Researcher: The target is a ricin-type beta-trefoil lectin domain protein from Actinomycetes: MKRKFFVTAGAVALTVGGLATTSAQPAAAADSYLLKNVATGKCMEGDTASKAIAVKMVTCNKNSAYQKWGISSGKIVLVFSGLAENCLGIPKSPSGDISRTVVTTSCTNTAYNFQMQTGVKSNYPIASTNPGCYVGHYSSGDTWPSCYVNSGSNTRWDWVSAP

The starting design is a 76-residue minibinder: MKKIDVAKVARKNGYEVLVLPKDKEGKKYPVLVYDENNEAYSFPPHSDFEDVVEDMKKYFGIEEEDFYDGEDYIFR

The two are predicted to dock like this:
């Protein structure tokens, strides 16, 4: 290759992904996933613009920063959150009613945070321990996931790599 | 029917409120409240916003004066 002189260390870098450019991206992307519901094919979406919010179920989009989730100390974090600690969870229910809403919230209350089983990224449930339930999505037309006592295909998720 | 802006009352007391749209069954969604530490709280869906405000008053210690700023009737 000699028609252009872009073959400086850059040419080697261009053919193999080149010089510092390749180092700028790949590592962070390995820890970023869509959470795709096995039964409905929809993905979880958070929000980076505000405090914690109810999670939505939307058409999967690997290019959406708000659909990218990661793992931190076994907890499921919204990677591109504007909040330093924004974990998939269930709100507390001060009135004594059991909440079924799935939200992003503080990562400090482990009982209300969902946990990811390390190494299991296909067809696997995502559970909370207090209350014990599984995040799920039962109809593709529903905007909101919910937390269900029983596990099934609607409470199983694929972690789709989304660098 | 009161015209209390639950979100305004909550913000005066340091909370953020999100009222979700009704579910597909026509029930009102729960009111989500977030404190300064990003802890989420869910209050049950009520057919009347006055009942939601009463739950918030009980749990967060919100003063009656804050509701009166809306100059609506006092909740029953």
């Amino acid at each position: 290759m000699k028609r252009k002189f872009f073959v400086t260390a850059g040419a080697v870098a261009l053919t193999v992904g080149g010089l510092a450019t390749t180092s700028a991206q790949p590592a962070a992307a390995a820890d970023s996933y869509l959470l795709k519901n096995v039964a409905t094919g929809k993905c979880m979406e958070g929000d980076t613009a505000s405090k914690a919010i109810a999670v939505k179920m939307v058409t999967c989009n690997k290019n959406s920063a708000y659909q990218k989730w990661g793992i931190s100390s076994g907890k499921i974090v919204l990677v591109f959150s504007g909040l330093a600690e924004n974990c998939l969870g269930i709100p507390k229910s001060p009135s004594g009613d059991i909440s079924r809403t799935v939200v992003t919230t503080s990562c400090t209350n482990t009982a209300y945070n969902f946990q990811m089983q390390t190494g299991v990224k296909s067809n696997y449930p995502i559970a909370s321990t207090n209350p014990g339930c599984y995040v799920g999505h039962y109809s593709s037309g529903d905007t909101w996931p919910s937390c269900y006592v029983n596990s099934g295909s609607n409470t199983r998720w694929d972690w789709v790599s989304a660098p | 029917m009161k015209k209390i802006d639950v979100a305004k009352v909550a913000r005066k007391n340091g909370y953020e409120v999100l009222v979700l749209p009704k579910d597909k069954e026509g029930k009102k969604y729960p009111v989500l409240v977030y404190d300064e530490n990003n802890e989420a709280y869910s209050f049950p869906p009520h057919s009347d916003f006055e009942d939601v405000v009463e739950d918030m008053k009980k749990y967060f210690g919100i003063e009656e004066e804050d509701f009166y700023d809306g100059e609506d009737y006092i909740f029953r």

What is the site like?

Modeller: It is mostly loops. The target offers nonpolar surface at Ile53, Pro91, Pro94 and Trp144, among charged residues such as Asp47, Lys51, Asp97 and Asp142. All structures and binding effects here are computed, with no experimental measurements behind them.

Researcher: I can only afford variants that improve binding. Does N38D qualify?

Modeller: The starting design has no reliable pose, so the contacts of its Asn38, in strand 4, are unknown. The variant doesn't qualify; predicted binding goes down. It cannot be placed either, leaving the loss unexplained.

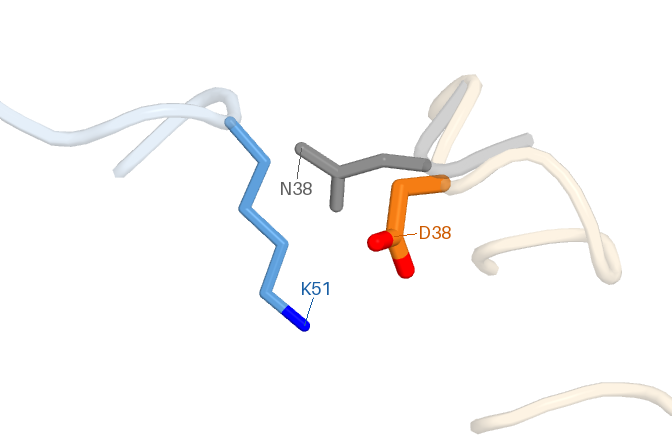
N38D near target Lys51, with the old side chain gray, the new one orange and target residues blue. Only one of the repeated predictions is pictured each time, with dashes for its possible hydrogen bonds; the text goes by what most predictions agree on, which may be fewer bonds.

Researcher: Does L20A bind less well than the parent sequence?

Modeller: Binder Leu20 is in a loop, its partners still unknown. Yes, the variant is predicted to bind less well. Alanine offers less nonpolar surface, but no dependable pose connects that to the loss.

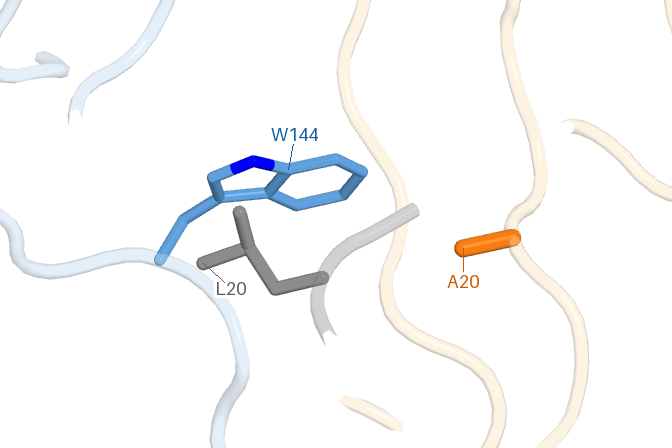
L20A with target Trp144.

Researcher: Does I74P give the target a stronger partner?

Modeller: Ile74 lies in the binder's C-terminal loop, with unknown contacts. Yes, a stronger predicted partner, so this becomes the parent sequence. A pose emerges, though Pro74 makes no lasting target contact. Proline restricts the backbone and may steady the tail.

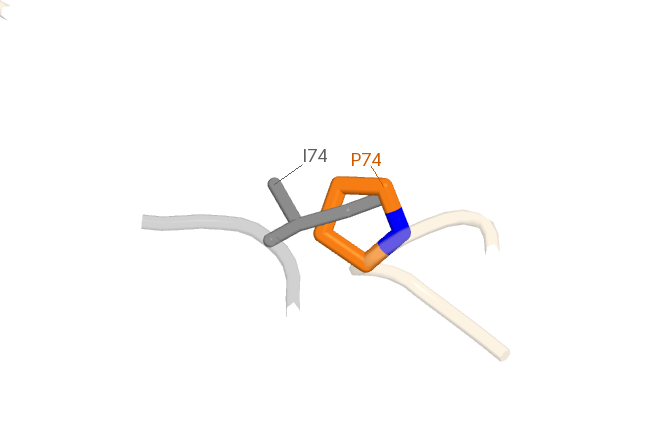
I74P, with no target residue close enough to draw.

Researcher: Is F75Y likely to gain or lose affinity?

Modeller: Neighboring binder Phe75 has no consistent target contact. The variant is likely to lose affinity. With the added hydroxyl the pose becomes uncertain, and the contacts don't say why.

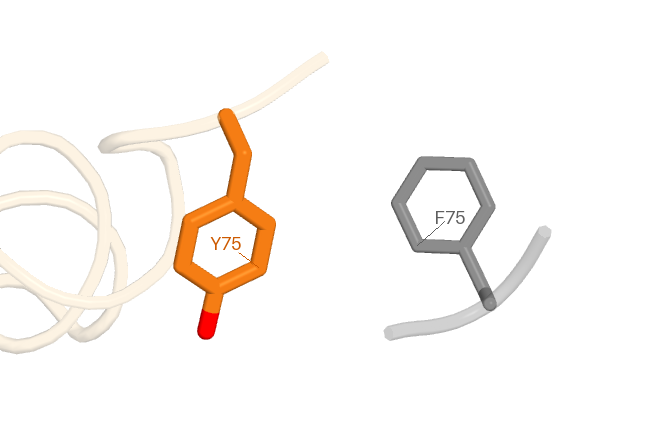
F75Y laid onto the earlier design's pose.

Researcher: Does K24N qualify for my budget?

Modeller: Binder Lys24, in a loop, grazes target Gly141 and Asp142. It doesn't qualify; computed binding falls. No clear pose remains, perhaps because asparagine gives up a positive charge near that aspartate.

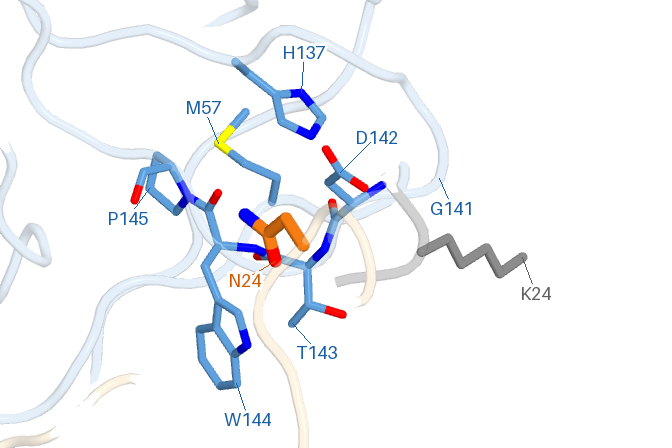
K24N with target residues including Gly141, Asp142 and Trp144.

Researcher: Does E25P bind less well than the parent sequence?

Modeller: In the same binder loop, Glu25 sits near the like charge of target Asp142. No, it is predicted to bind about as well, and is not kept. Pro25 has no regular partner. Binder Lys24 gains a salt bridge to target Asp142, and binder Leu18 and Asp23 meet target Ile53 and Thr143, but binder Glu16 loses its bridge to target Lys51. These changes may cancel.

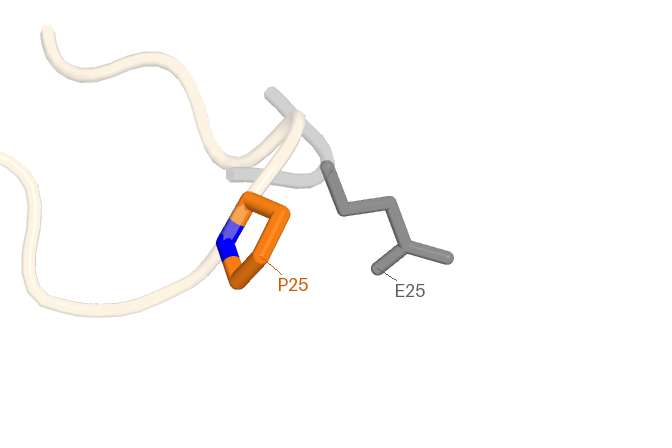
E25P, with no target residue in drawing range.

Researcher: Could you check whether L20K makes a stronger partner?

Modeller: Binder Leu20 now rests against target Trp144. No, the prediction is a weaker one. It has no settled pose. Since alanine also loses here, the indole ring probably favors a sizeable, uncharged nonpolar neighbor.

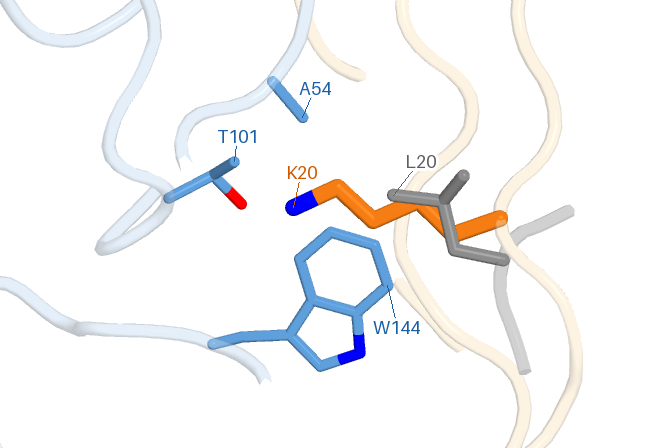
L20K with target Ala54, Thr101 and Trp144.

Researcher: Assess whether P45N gains or loses affinity.

Modeller: Binder Pro45, in a loop, has no persistent target contact. Likely neither; predicted affinity holds, and the parent sequence stays. Asparagine finds no partner either. Binder Lys28 and Tyr29 gain polar contacts with target Asp97, and binder Leu20 reaches target Thr101, possibly offset by binder Glu39 losing its hydrogen bond to target Asn109.

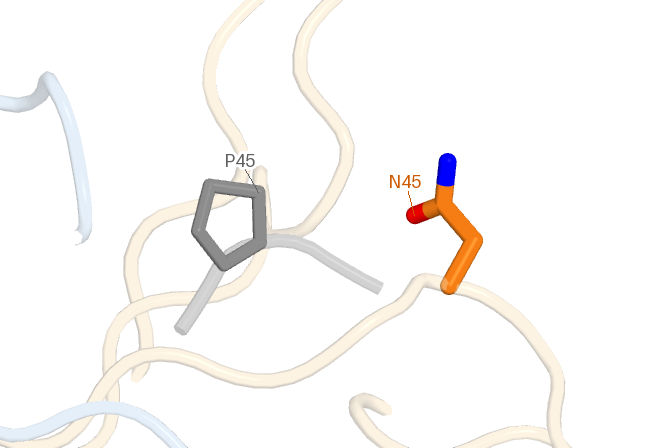
P45N, with no target residue near enough to show.

Researcher: Does P44E qualify as an improvement?

Modeller: Binder loop residue Pro44 brushes target Ser95 and Asp97. It doesn't; predicted binding drops sharply. The pose becomes unreliable. Glutamate may repel that aspartate while loosening a backbone that proline holds firm.

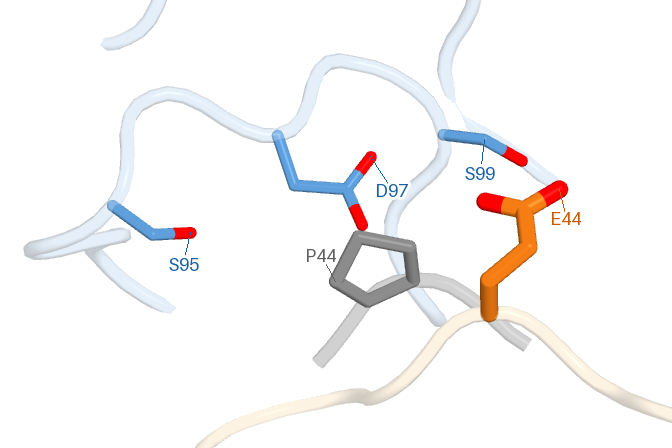
P44E with target Ser95, Asp97 and Ser99.

Researcher: Does F60M bind less well?

Modeller: Phe60, in the binder's first helix, makes no sustained target contact. Yes, less well in the prediction, and without a trustworthy pose. Flexible methionine may support the binder's fold less well than an aromatic ring.

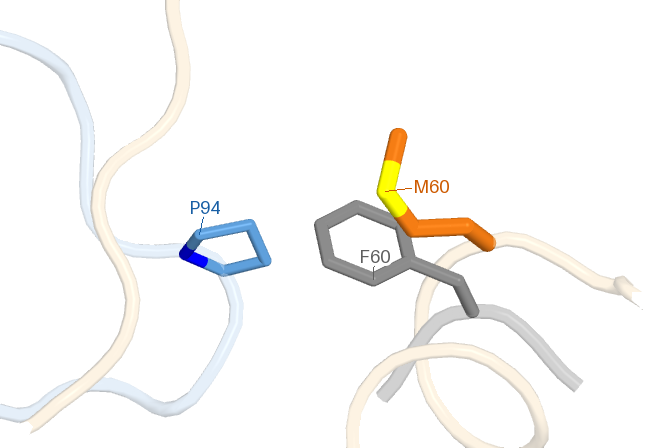
F60M with target Pro94.

Researcher: Does F60Y give the target a stronger partner?

Modeller: This replaces the same phenylalanine, which has no regular target partner. Yes, a far stronger predicted partner, and it joins I74P in the parent sequence. Binder Tyr60 only skims target Pro94, but the pose shifts. Binder Lys2 gains a salt bridge to target Glu45 and lies against target Tyr66, while binder Ile4 meets target Ala54. Binder Glu25 escapes the like charge of target Asp142, though binder Leu32 and Glu39 lose target Pro91 and Asn109. Keeping the ring and adding a hydroxyl may favor a better overall seating.

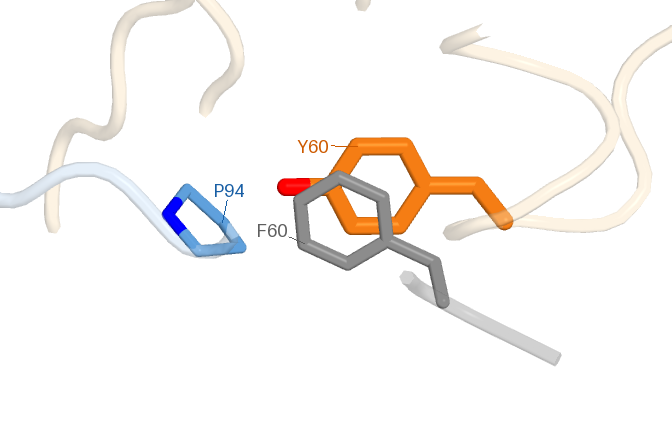
F60Y with target Pro94.

Researcher: Should F43L gain or lose affinity?

Modeller: Binder Phe43, in strand 4, lies against target Pro94. It is expected to lose a great deal. No pose is well defined. Aromatic faces stack well on proline rings, and leucine probably cannot reproduce that fit.

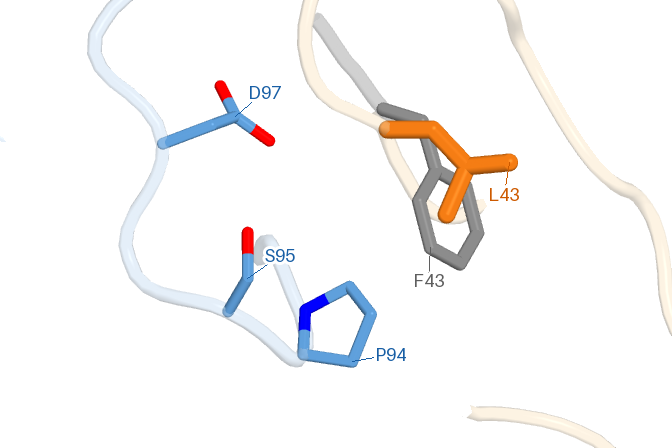
F43L with target Pro94, Ser95 and Asp97.

Researcher: Does E36K earn a place in my budget?

Modeller: Binder Glu36 is a loop residue with no stable target contact. It doesn't; predicted binding is about flat. Lysine also lacks a partner. Binder Met1 reaches target Thr48, and binder Glu39 hydrogen-bonds to target Asn109 and Tyr112, without evident benefit.

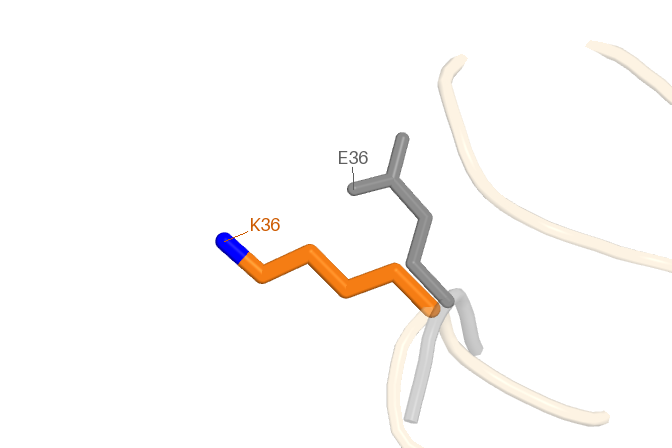
E36K, with no target residue close enough to draw.

Researcher: Does K24H bind less well than the parent sequence?

Modeller: Binder Lys24 now has a backbone hydrogen bond to target Asp142. Yes, modelled binding is weaker. Histidine only grazes target Gly141 and Asp142, although binder Glu25 gains a hydrogen bond to target Ser139. Histidine is mostly neutral, so both it and asparagine suggest that lysine's charge or reach matters.

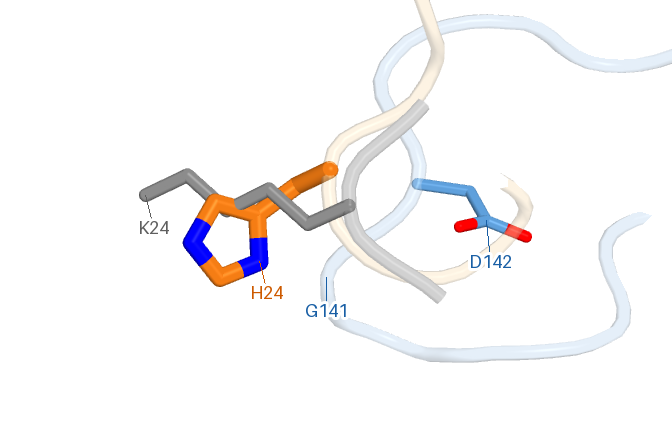
K24H with target Gly141 and Asp142.

Researcher: Would S42R make a stronger partner?

Modeller: Binder Ser42, in strand 4, nestles against target Pro91 and Arg100, pairs backbones with target Lys92, and has a backbone hydrogen bond to target Ser93. No, a much weaker one is predicted. The binder has no reliable placement, probably because arginine is too bulky for such a close approach.

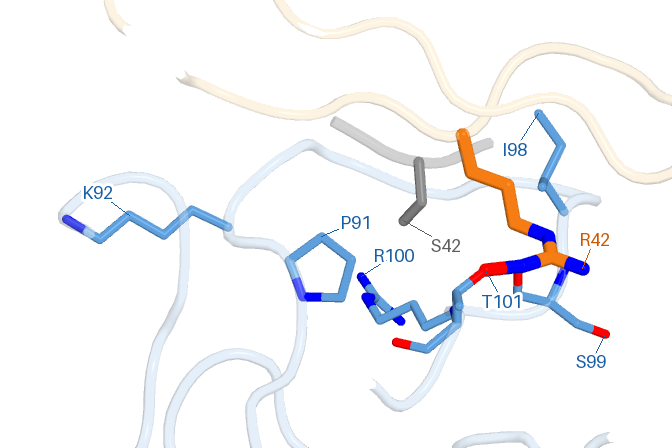
S42R with target residues including Pro91, Lys92 and Arg100.

Researcher: Assess whether R76N gains or loses affinity.

Modeller: Arg76, the binder's last residue, has backbone hydrogen bonding with target Ser50. The variant is likely to gain affinity, and becomes the parent sequence. Asparagine keeps a backbone hydrogen bond there, though the backbone-to-backbone one goes. Binder Lys2 trades target Glu45 and Tyr66 for a salt bridge to Asp47 and a hydrogen bond to the Thr48 backbone, and binder Ile4 leaves target Ala54. The benefit may come from that rearrangement, or from less positive charge near target Lys51.

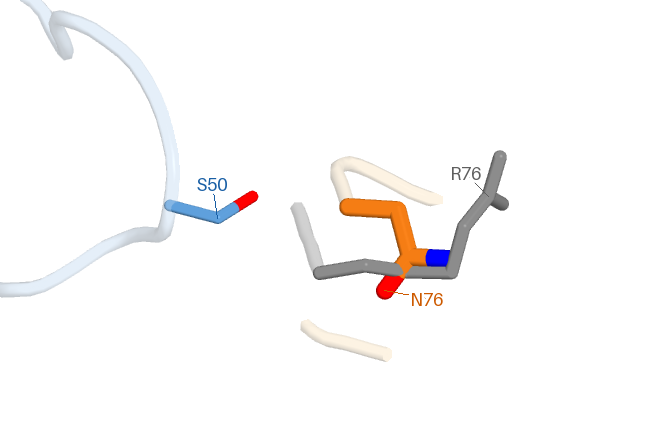
R76N with target Ser50.

Researcher: Does P30Q qualify as an improvement?

Modeller: Binder Pro30, in strand 3, sits against target Trp144. It doesn't; computed binding falls steeply. Glutamine only brushes target Thr101 and Trp144, and the pose shifts. Despite some new contacts, binder Lys2 loses target Asp47 and Thr48, and binder Glu25 again nears target Asp142. Proline's fit against the indole probably helps set the whole pose.

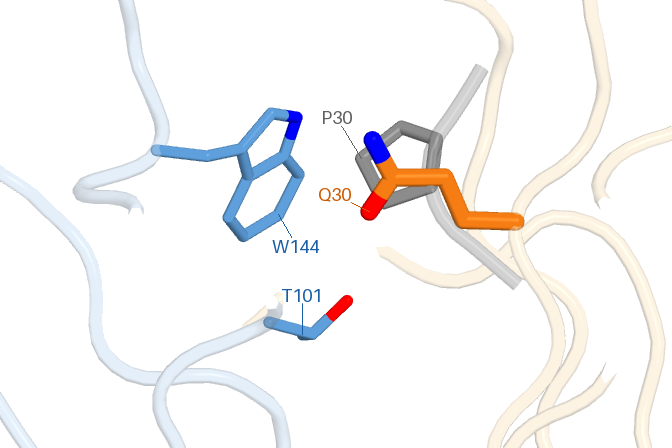
P30Q with target Thr101 and Trp144.

Researcher: Does N38Y bind less well?

Modeller: Binder Asn38 now leans on target Lys51. Yes, it is predicted to bind less well. Tyrosine keeps that contact and binder Tyr73 gains a hydrogen bond to the same lysine, so the contacts don't explain the loss.

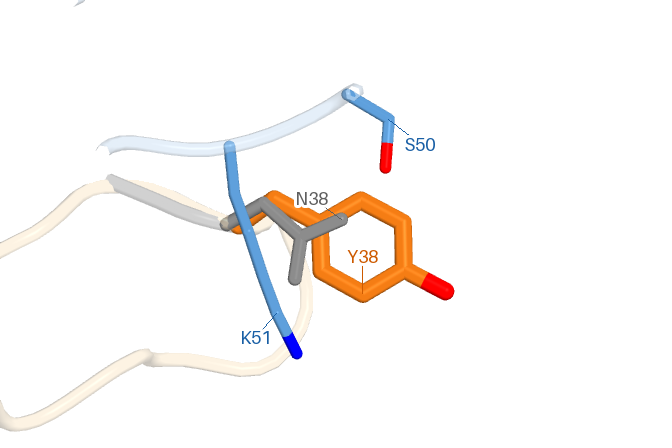
N38Y with target Ser50 and Lys51.

Researcher: Does D5K give the target a stronger partner?

Modeller: Binder Asp5, in a loop, has no lasting target contact. No, a weaker predicted partner. Lysine makes none either. Binder Ile4 gains target Ile53 and Ala54, and binder Ser42 hydrogen-bonds to target Thr101, but binder Lys2 loses target Asp47 and Thr48. Reversing the charge may displace the binder's N-terminus.

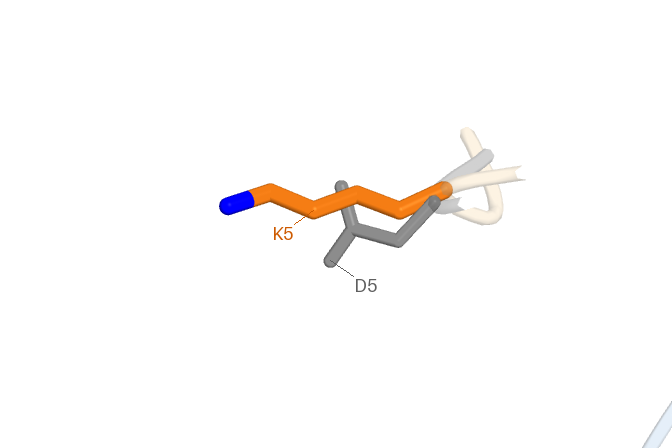
D5K, with no target residue in drawing range.

Researcher: Which design is best overall?

Modeller: The one carrying I74P, F60Y and R76N, with a confidently modelled interface and far better predicted binding than the start: MKKIDVAKVARKNGYEVLVLPKDKEGKKYPVLVYDENNEAYSFPPHSDFEDVVEDMKKYYGIEEEDFYDGEDYPFN

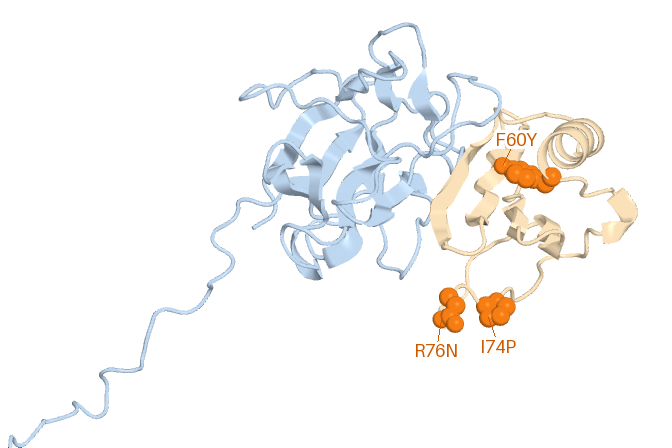
The whole final complex, with the target pale blue, the binder pale orange and side chains that differ from the start as orange spheres.

Researcher: What does this target want from a binder?

Modeller: The predictions favor nonpolar packing on two target rings: binder Leu20, Pro21 and Pro30 around Trp144, and aromatic binder Tyr41, Phe43 and Tyr59 around Pro94. They favor a small Ser42 where the binder's backbone pairs with target Lys92, binder Pro44 beside target Asp97, and binder Lys24 near target Asp142.

In the final model, binder Glu16, Tyr34, Asn38 and Phe75 surround target Lys51, and binder Lys2 pairs with target Asp47, though of these only positions 38 and 75 are probed by substitution. Binder Tyr60, Pro74 and Asn76 seem to help mostly indirectly, so positions with little contact deserve attention too.

The largest predicted penalties, and so the things to avoid in the binder, come with a bulky cation at 42, loss of the aromatic ring at 43, an acid at 44 and a flexible polar residue in place of Pro30.